# Substitutions in a nanobody against Immunity protein 27

Target, Immunity protein 27 from Bacteroidota: MEKEIIGKWIFKNGEVIPDSNCFLIKSMIKNDLKEIKVSEDGWIKQYEDKNGIIWELTYPESHLQGGGPPKLRQIK

Starting nanobody, numbered sequentially like the target: QVQLQESGGGLVQPGGSLRLSCAASGSISGIIQAGWYRQTPGNQRELVATILSDGTTYYADSLKGRFTISRENAENTVYLQMNSLKPEDTAIYYCKYKLPSPPDFFEDYWGQGTQVTVSS

Co-folded model of the target and the binder:
């Protein structure tokens, strides 16, 4: 079973803001996950949670270096 | 490090026009959103206009029709054309760029502001 959290940008009252999934991903990385691996270009990171589950952080819309909303996916 | 610099402000008579420019120094890979904001003493900055990377624009309701935001794609420069200026448009005008900043999603960069004074 794959679990994934996909962030998105939303446009509200003239401003681009992160959606709730963007904030969930940030909170997990800060509070619940430990970084264990980073790709050479820095755009793919792997994390381990307290139960040994491995998560992968990517930026699916950043293929041209412009950045984009994050995606966090369980890869085990 | 990204730095923004506004230009084009000044003193103008009511009914006049000004064109503000905002240029970025440093290396930027993309602009998620750019915008103009203004502030009078004792008040919070208020949104004037924003423009997204796809060209979508947004204007504060009270300013519709008099101000036009635009951008020069090749130069990473954003403009505000202000027409039919009124004394209540007197303020410091700031530009802001929203740039990608993983892991923090994006980050806002502000200019230092340019004074616009509309007075007879």
């Amino acid at each position: 079973m794959e679990k994934e959290i996909i962030g998105k940008w939303i446009f509200k009252n003239g401003e681009v803001i992160p959606d709730s999934n963007c904030f969930l991903i940030k909170s997990m990385i800060k509070n619940d996950l430990k970084e264990i691996k980073v790709s050479e270009d820095g755009w793919i990171k792997q994390y381990e949670d307290k139960n040994g589950i491995i998560w992968e952080l990517t930026y699916p819309e950043s293929h041209l270096q412009g950045g984009g909303p994050p995606k966090l996916r369980q890869i085990k | 490090q990204v730095q923004l610099q506004e230009s084009g402000g000044g003193l103008v008579q009511p009914g006049g026009s000004l064109r503000l420019s905002c240029a970025a120094s440093g290396s930027i890979s993309g602009i998620i959103q750019a915008g103009w904001y203004r502030q009078t003493p004792g008040n919070q900055r208020e949104l004037v206009a924003t423009i997204l990377s796809d060209g979508t624009t947004y204007y504060a309701d009270s300013l519709k029709g008099r101000f036009t935001i635009s951008r020069e794609n090749a130069e990473n420069t954003v403009y505000l054309q202000m027409n039919s200026l009124k004394p209540e448009d007197t303020a410091i005008y700031y530009c802001k760029y929203k740039l990608p900043s993983p892991p923090d999603f994006f980050e806002d960069y502000w200019g230092q502001g340019t004074q616009v004074t509309v007075s007879s």

All structures and effects reported here come from a computer model's assessment of the interface, not from measurement.

1. F105M, in CDR3 of the starting nanobody, gave a predicted loss. The phenylalanine had rested against target W9, P18, C22, F23, K26 and P70, whereas the methionine design could not be placed reliably on the target. A slim, flexible chain may have been a poor replacement for the broad ring. The starting sequence remained the current lead.

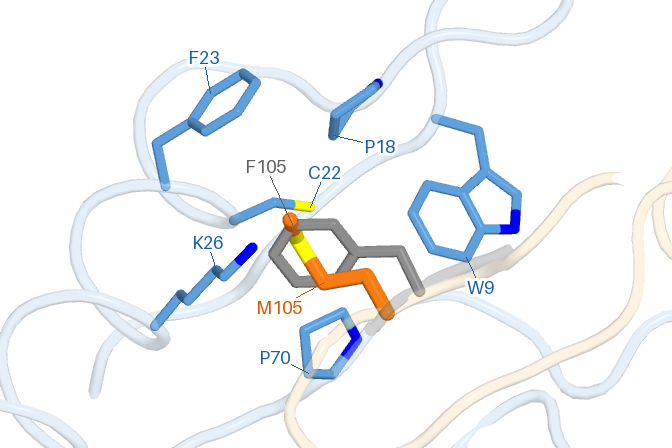
F105M beside target W9, C22, K26 and P70, with the old side chain gray, the new one orange and target residues blue. Only one of the repeated predictions is pictured each time, with dashes for its possible hydrogen bonds; the text follows the consensus of the predictions, so the two can differ.

2. S29P, in CDR1, left predicted affinity about level. The serine had touched target Q65 and hydrogen-bonded to its backbone, while proline made no lasting contact. That bond appeared dispensable, and the substitution was not kept.

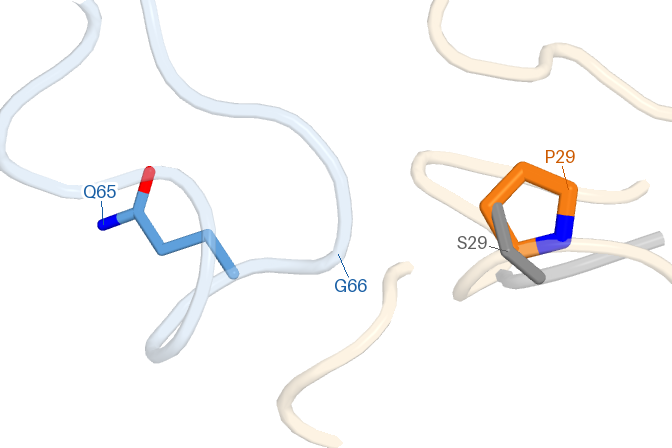
S29P near target Q65 and G66.

3. Pairing F105M with F106D in CDR3 brought a large predicted loss, and the model found no convincing complex. F106 had covered target W9, V16, I17 and P18. The drop exceeded that of F105M alone, suggesting that a small, charged aspartate suited this nonpolar patch poorly.

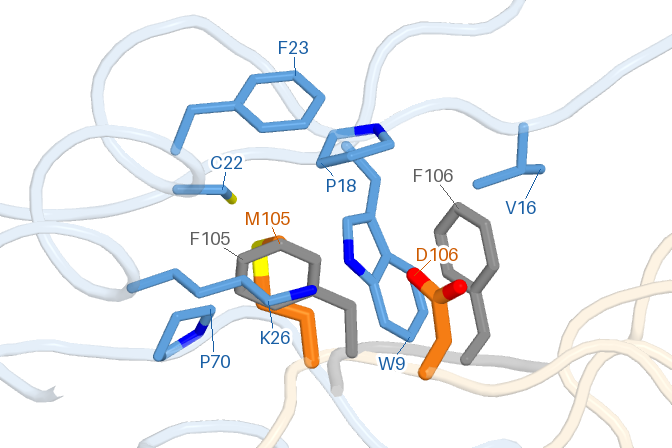
F105M and F106D with target W9, V16, P18 and K26.

4. With L52D in CDR2, predicted affinity fell. The leucine had leaned on target F11, and with aspartate the binding arrangement became uncertain. A carboxylate beside an aromatic ring would probably shed water without finding a polar partner. The current lead stood.

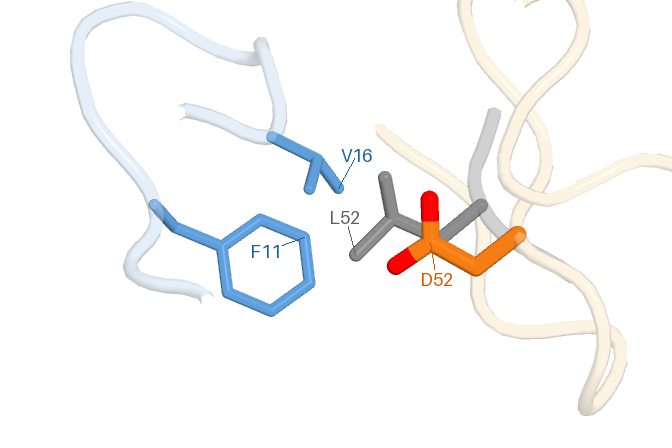
L52D near target F11 and V16.

5. The CDR3 substitutions P100F and F106L together were predicted to boost binding. Proline had reached only target G66, but F100 spread across W9, W43, Y59, G67 and G68, a plausible home for a ring among aromatic side chains and exposed glycine backbone. The smaller L106 kept target W9 and V16 while giving up I17 and P18, and binder K98 gained a salt bridge to target E15. Although the two effects could not be separated, the pair became the current lead.

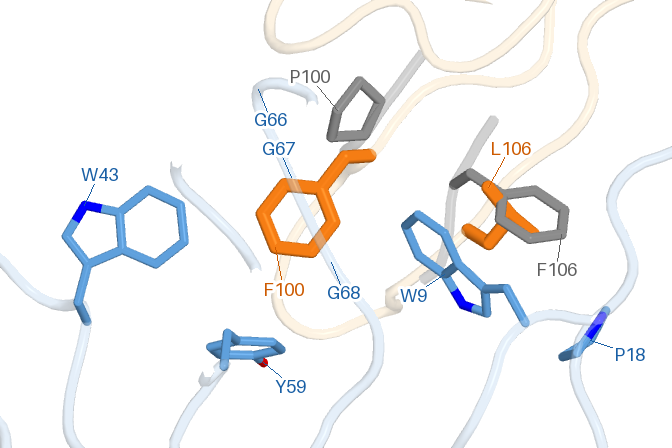
P100F and F106L with target W9, P18, W43, Y59 and G67.

6. F105E with L106M, both in CDR3, made little predicted difference. F105 had by now settled on target I25, K26, Y59 and P70, whereas glutamate only grazed K26. Methionine added target I17 and P18 to the leucine's contacts. The contacts did not explain why removing the ring was tolerated here, though F100 may have made the interface less reliant on it. Neither substitution was kept.

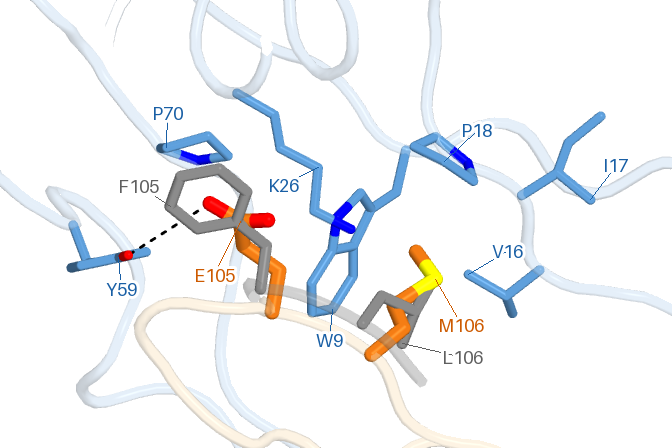
F105E and L106M with target W9, V16, I17, P18 and K26.

7. Predicted affinity held steady with Q33L in CDR1. Glutamine had hydrogen-bonded to the backbone of target G14 and V16. Leucine could not, but it lay against E15 and V16, so nonpolar contact perhaps offset the missing bonds. The current lead retained Q33.

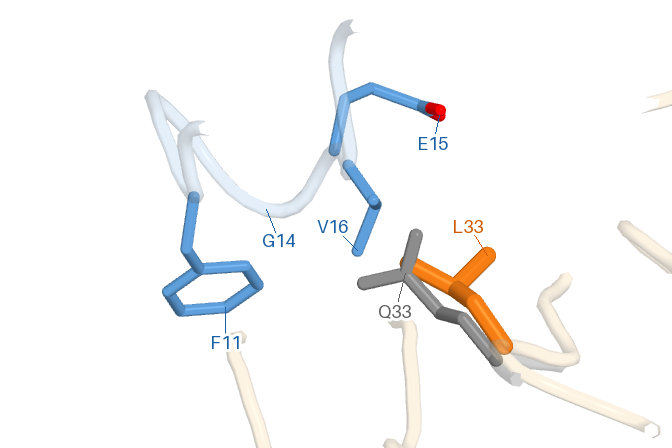
Q33L beside target G14, E15 and V16.

8. Combining K98L and L106E in CDR3 was predicted to diminish binding. L98 still touched target V16 but lacked the lysine's salt bridge to E15 and hydrogen bond to the V16 backbone. E106 put a charge against nonpolar target W9 and P18. Either change could have been responsible, and both were discarded.

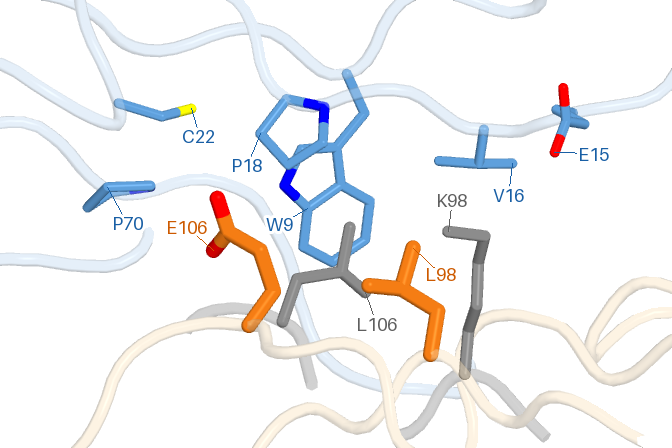
K98L and L106E with target W9, E15, V16 and P18.

9. I32L in CDR1 plus T50Q in CDR2 sent predicted affinity sharply down. I32 had nestled against target W9, Q65 and G67, and T50 had hydrogen-bonded to the G14 backbone. No dependable complex emerged for the new design. Leucine's different branching or glutamine's extra length may have disturbed a close fit, and the pair was dropped.

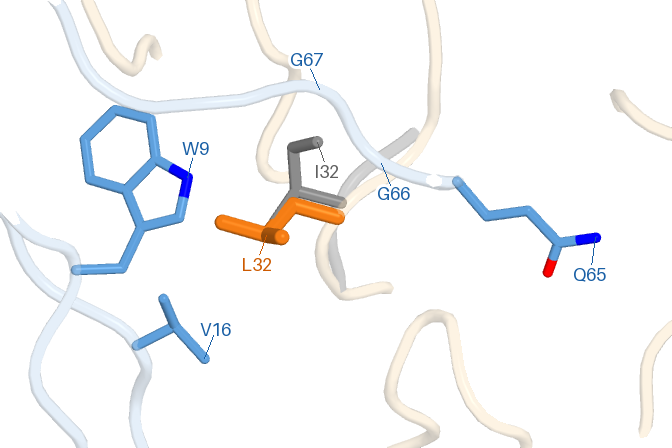
I32L near target W9, V16, Q65, G66 and G67.

10. L106M on its own was neutral for predicted binding. Methionine preserved the contacts with target W9 and V16 and extended to I17 and P18, without apparent benefit, so leucine stayed. This also implied that methionine had not been masking a large penalty from F105E in design 6.

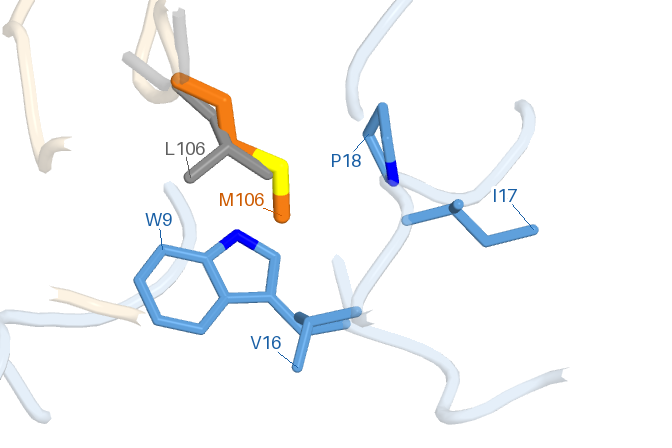
L106M against target W9, V16, I17 and P18.

11. S53F in CDR2 and F105W in CDR3 produced a predicted gain. Serine had scarcely reached target Q65, whereas F53 lay against both L64 and Q65. W105 kept the old ring's contacts with target I25, K26, Y59 and P70, added W9, C22 and L57, and hydrogen-bonded to the C22 backbone, which a phenylalanine side chain cannot do. Both larger residues plausibly buried more surface, though their shares were unknown. This design became the current lead.

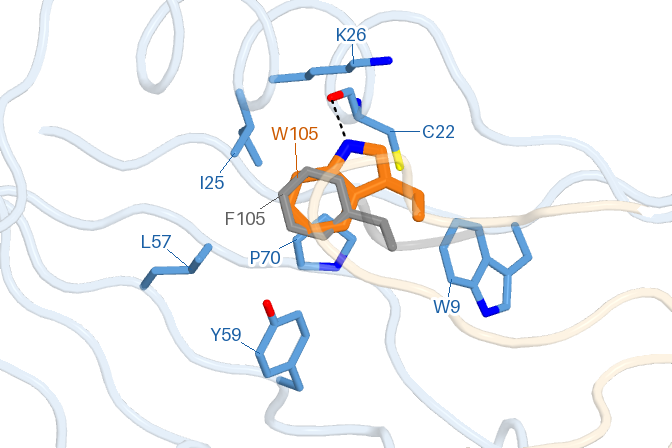
F105W among target W9, C22, I25, K26, L57, Y59 and P70.

12. Predicted affinity rose with P103S in CDR3. Direct contacts offered no explanation, since proline had only brushed target K26 and serine had no stable partner. Freeing the loop from proline's constraint may have let the nanobody settle differently: binder I31 gained a backbone-to-backbone hydrogen bond with target G66, and binder T50 traded its bond to G14 for packing against F11 and G14. S103 joined the current lead.

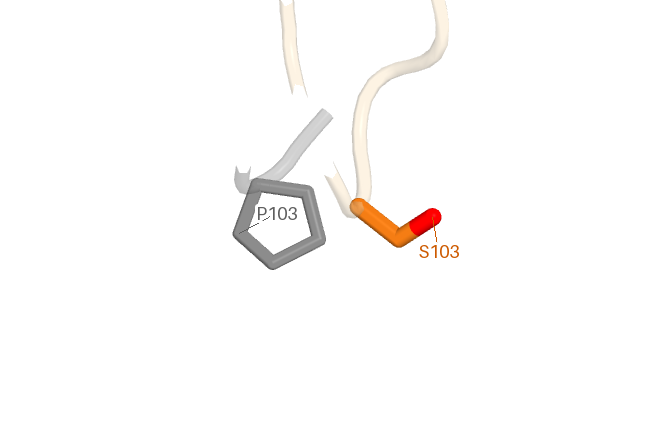
P103S, with the old binder laid onto the new pose and no target residue close enough to draw.

13. A large predicted loss followed I32N in CDR1 with F100L in CDR3. Isoleucine had fitted against target V16, G66 and G67, which the polar asparagine only skimmed. L100 held on to target W9, W43 and G67 but lost Y59 and G68. Thinner packing at either site could have accounted for the result, and neither substitution was carried forward.

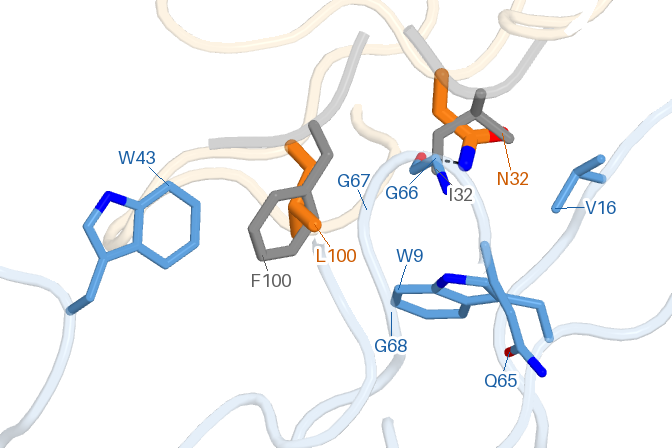
I32N and F100L with target W9, V16, W43, G66 and G67.

14. W105I, in CDR3, was predicted to diminish binding severely. In the current lead, tryptophan touched target C22, I25, K26, L57, Y59 and P70, with its hydrogen bond now going to Y59. Isoleucine reached only F23 and K26. A nonpolar side chain was apparently not enough to replace the indole's reach and polar bond, so W105 stayed.

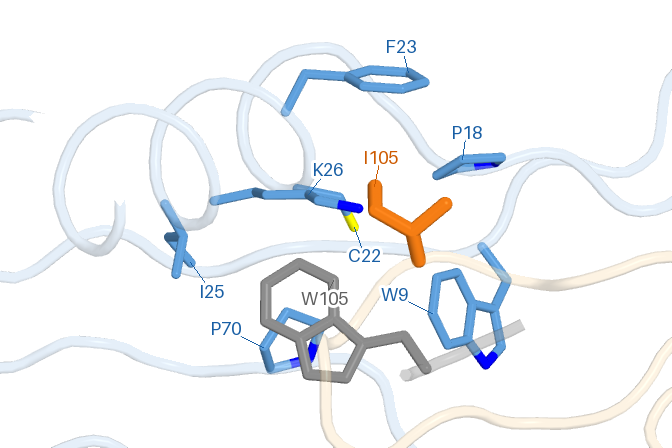
W105I near target C22, F23, I25, K26 and P70.

15. Y58S in CDR2 together with W105Y in CDR3 lowered predicted affinity steeply. Y58 had covered target F11, N13 and G14, and the short serine made no regular contact. Y105 touched target W9, C22, K26, Y59 and P70, but missed I25 and L57 and lacked the hydrogen bond to Y59. With both sites reduced, neither could be singled out. The current lead was unchanged.

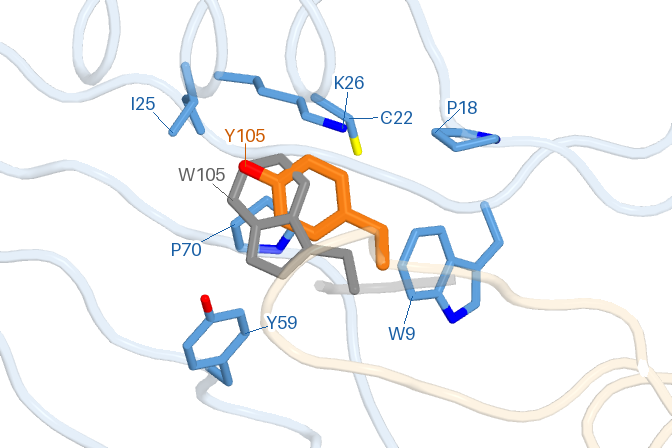
W105Y with target W9, C22, I25, K26, Y59 and P70.

16. S29V in CDR1 and P102Q in CDR3 yielded no clear predicted change. Valine pressed on target W43, which serine had hardly reached. Q102 gave up the proline's packing on target G42 and Y59, but retained W43 and the hydrogen bond from its own backbone to Y59. That bond needed no particular side chain, which may explain the tolerance. The pair was not adopted.

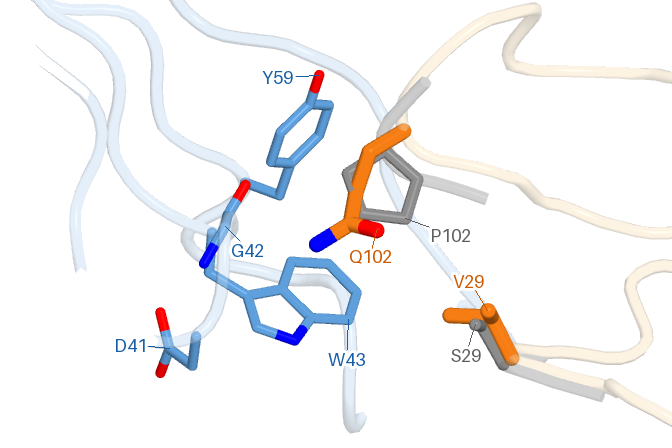
S29V and P102Q near target G42, W43 and Y59.

17. I32V, in CDR1, delivered a predicted gain. Valine stayed against target V16 and G66 and let go of G67, so added contact was not the cause. One possibility is that removing a carbon eased a tight fit while preserving isoleucine's branching next to the backbone, which the leucine and asparagine tried earlier both lacked. This design became the current lead.

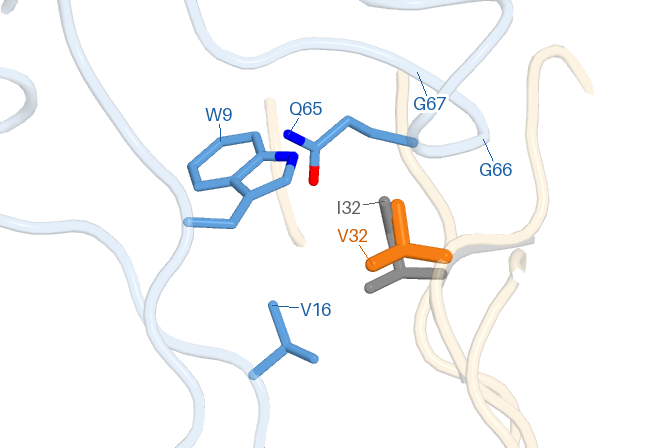
I32V beside target W9, V16, G66 and G67.

18. With F100I in CDR3, predicted affinity fell a long way. Isoleucine kept target W43 and G67 but lost W9, Y59 and G68. Made alone, this substitution showed how much the current lead depended on F100, probably because a flat ring could span this aromatic site better than proline, leucine or isoleucine. Phenylalanine was retained.

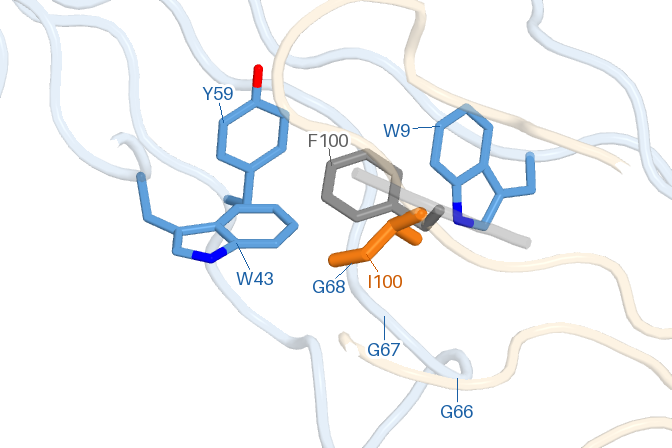
F100I among target W9, W43, Y59, G67 and G68.

19. Y58Q, in CDR2, left predicted binding essentially as it was. Glutamine maintained the tyrosine's contact with target F11 and added a hydrogen bond to the G14 backbone. A ring seemed unnecessary here, at least when its replacement could still reach the target. The current lead kept Y58.

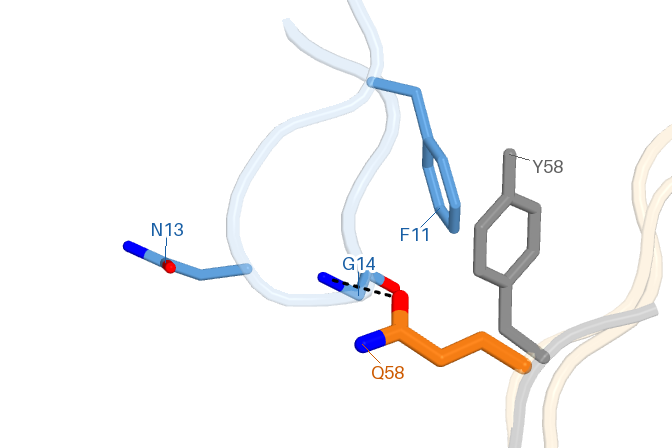
Y58Q near target F11, N13 and G14.

Design 17 was the best overall, carrying I32V, S53F, P100F, P103S, F105W and F106L. It had a confidently modelled interface and a large predicted gain over the starting nanobody.

Final sequence: QVQLQESGGGLVQPGGSLRLSCAASGSISGIVQAGWYRQTPGNQRELVATILFDGTTYYADSLKGRFTISRENAENTVYLQMNSLKPEDTAIYYCKYKLFSPSDWLEDYWGQGTQVTVSS

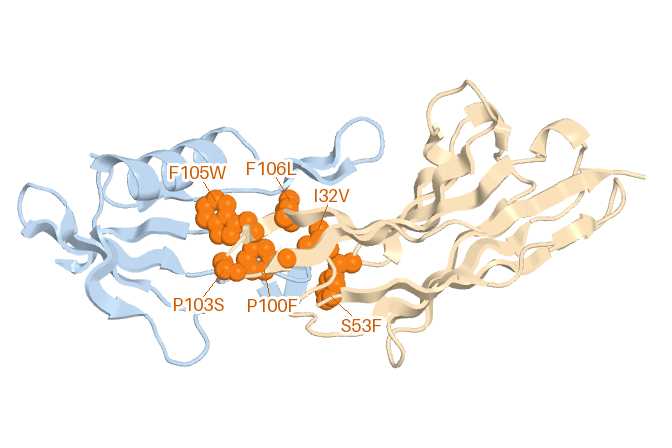
The final complex, with the target pale blue, the binder pale orange and side chains that differ from the start as orange spheres.

The predictions favored two large aromatic anchors in CDR3: F100 against target W9, W43, Y59, G67 and G68, and W105 against target C22, I25, K26, L57, Y59 and P70. Isoleucine at either position caused a large predicted loss, although glutamate had been tolerated at 105 in an earlier lead.

Around these anchors, the model preferred a small branched valine at binder position 32, nonpolar leucine at 52 beside target F11, and leucine or methionine at 106 beside target W9. Serine was favored over proline at 103, apparently indirectly. F53, on target L64 and Q65, arrived together with W105, so its own value remained uncertain. Target E15 was met by salt bridges from binder K96 and K98 and a hydrogen bond from Y37, while binder positions 29, 33, 58 and 102 accepted substitutions with little predicted effect.

The predictions argued against shrinking either anchor and against aspartate at 52. More tentatively, because these came in pairs, they also disfavored acidic residues at 106, removal of the K98 charge, leucine or asparagine at 32, and glutamine at 50.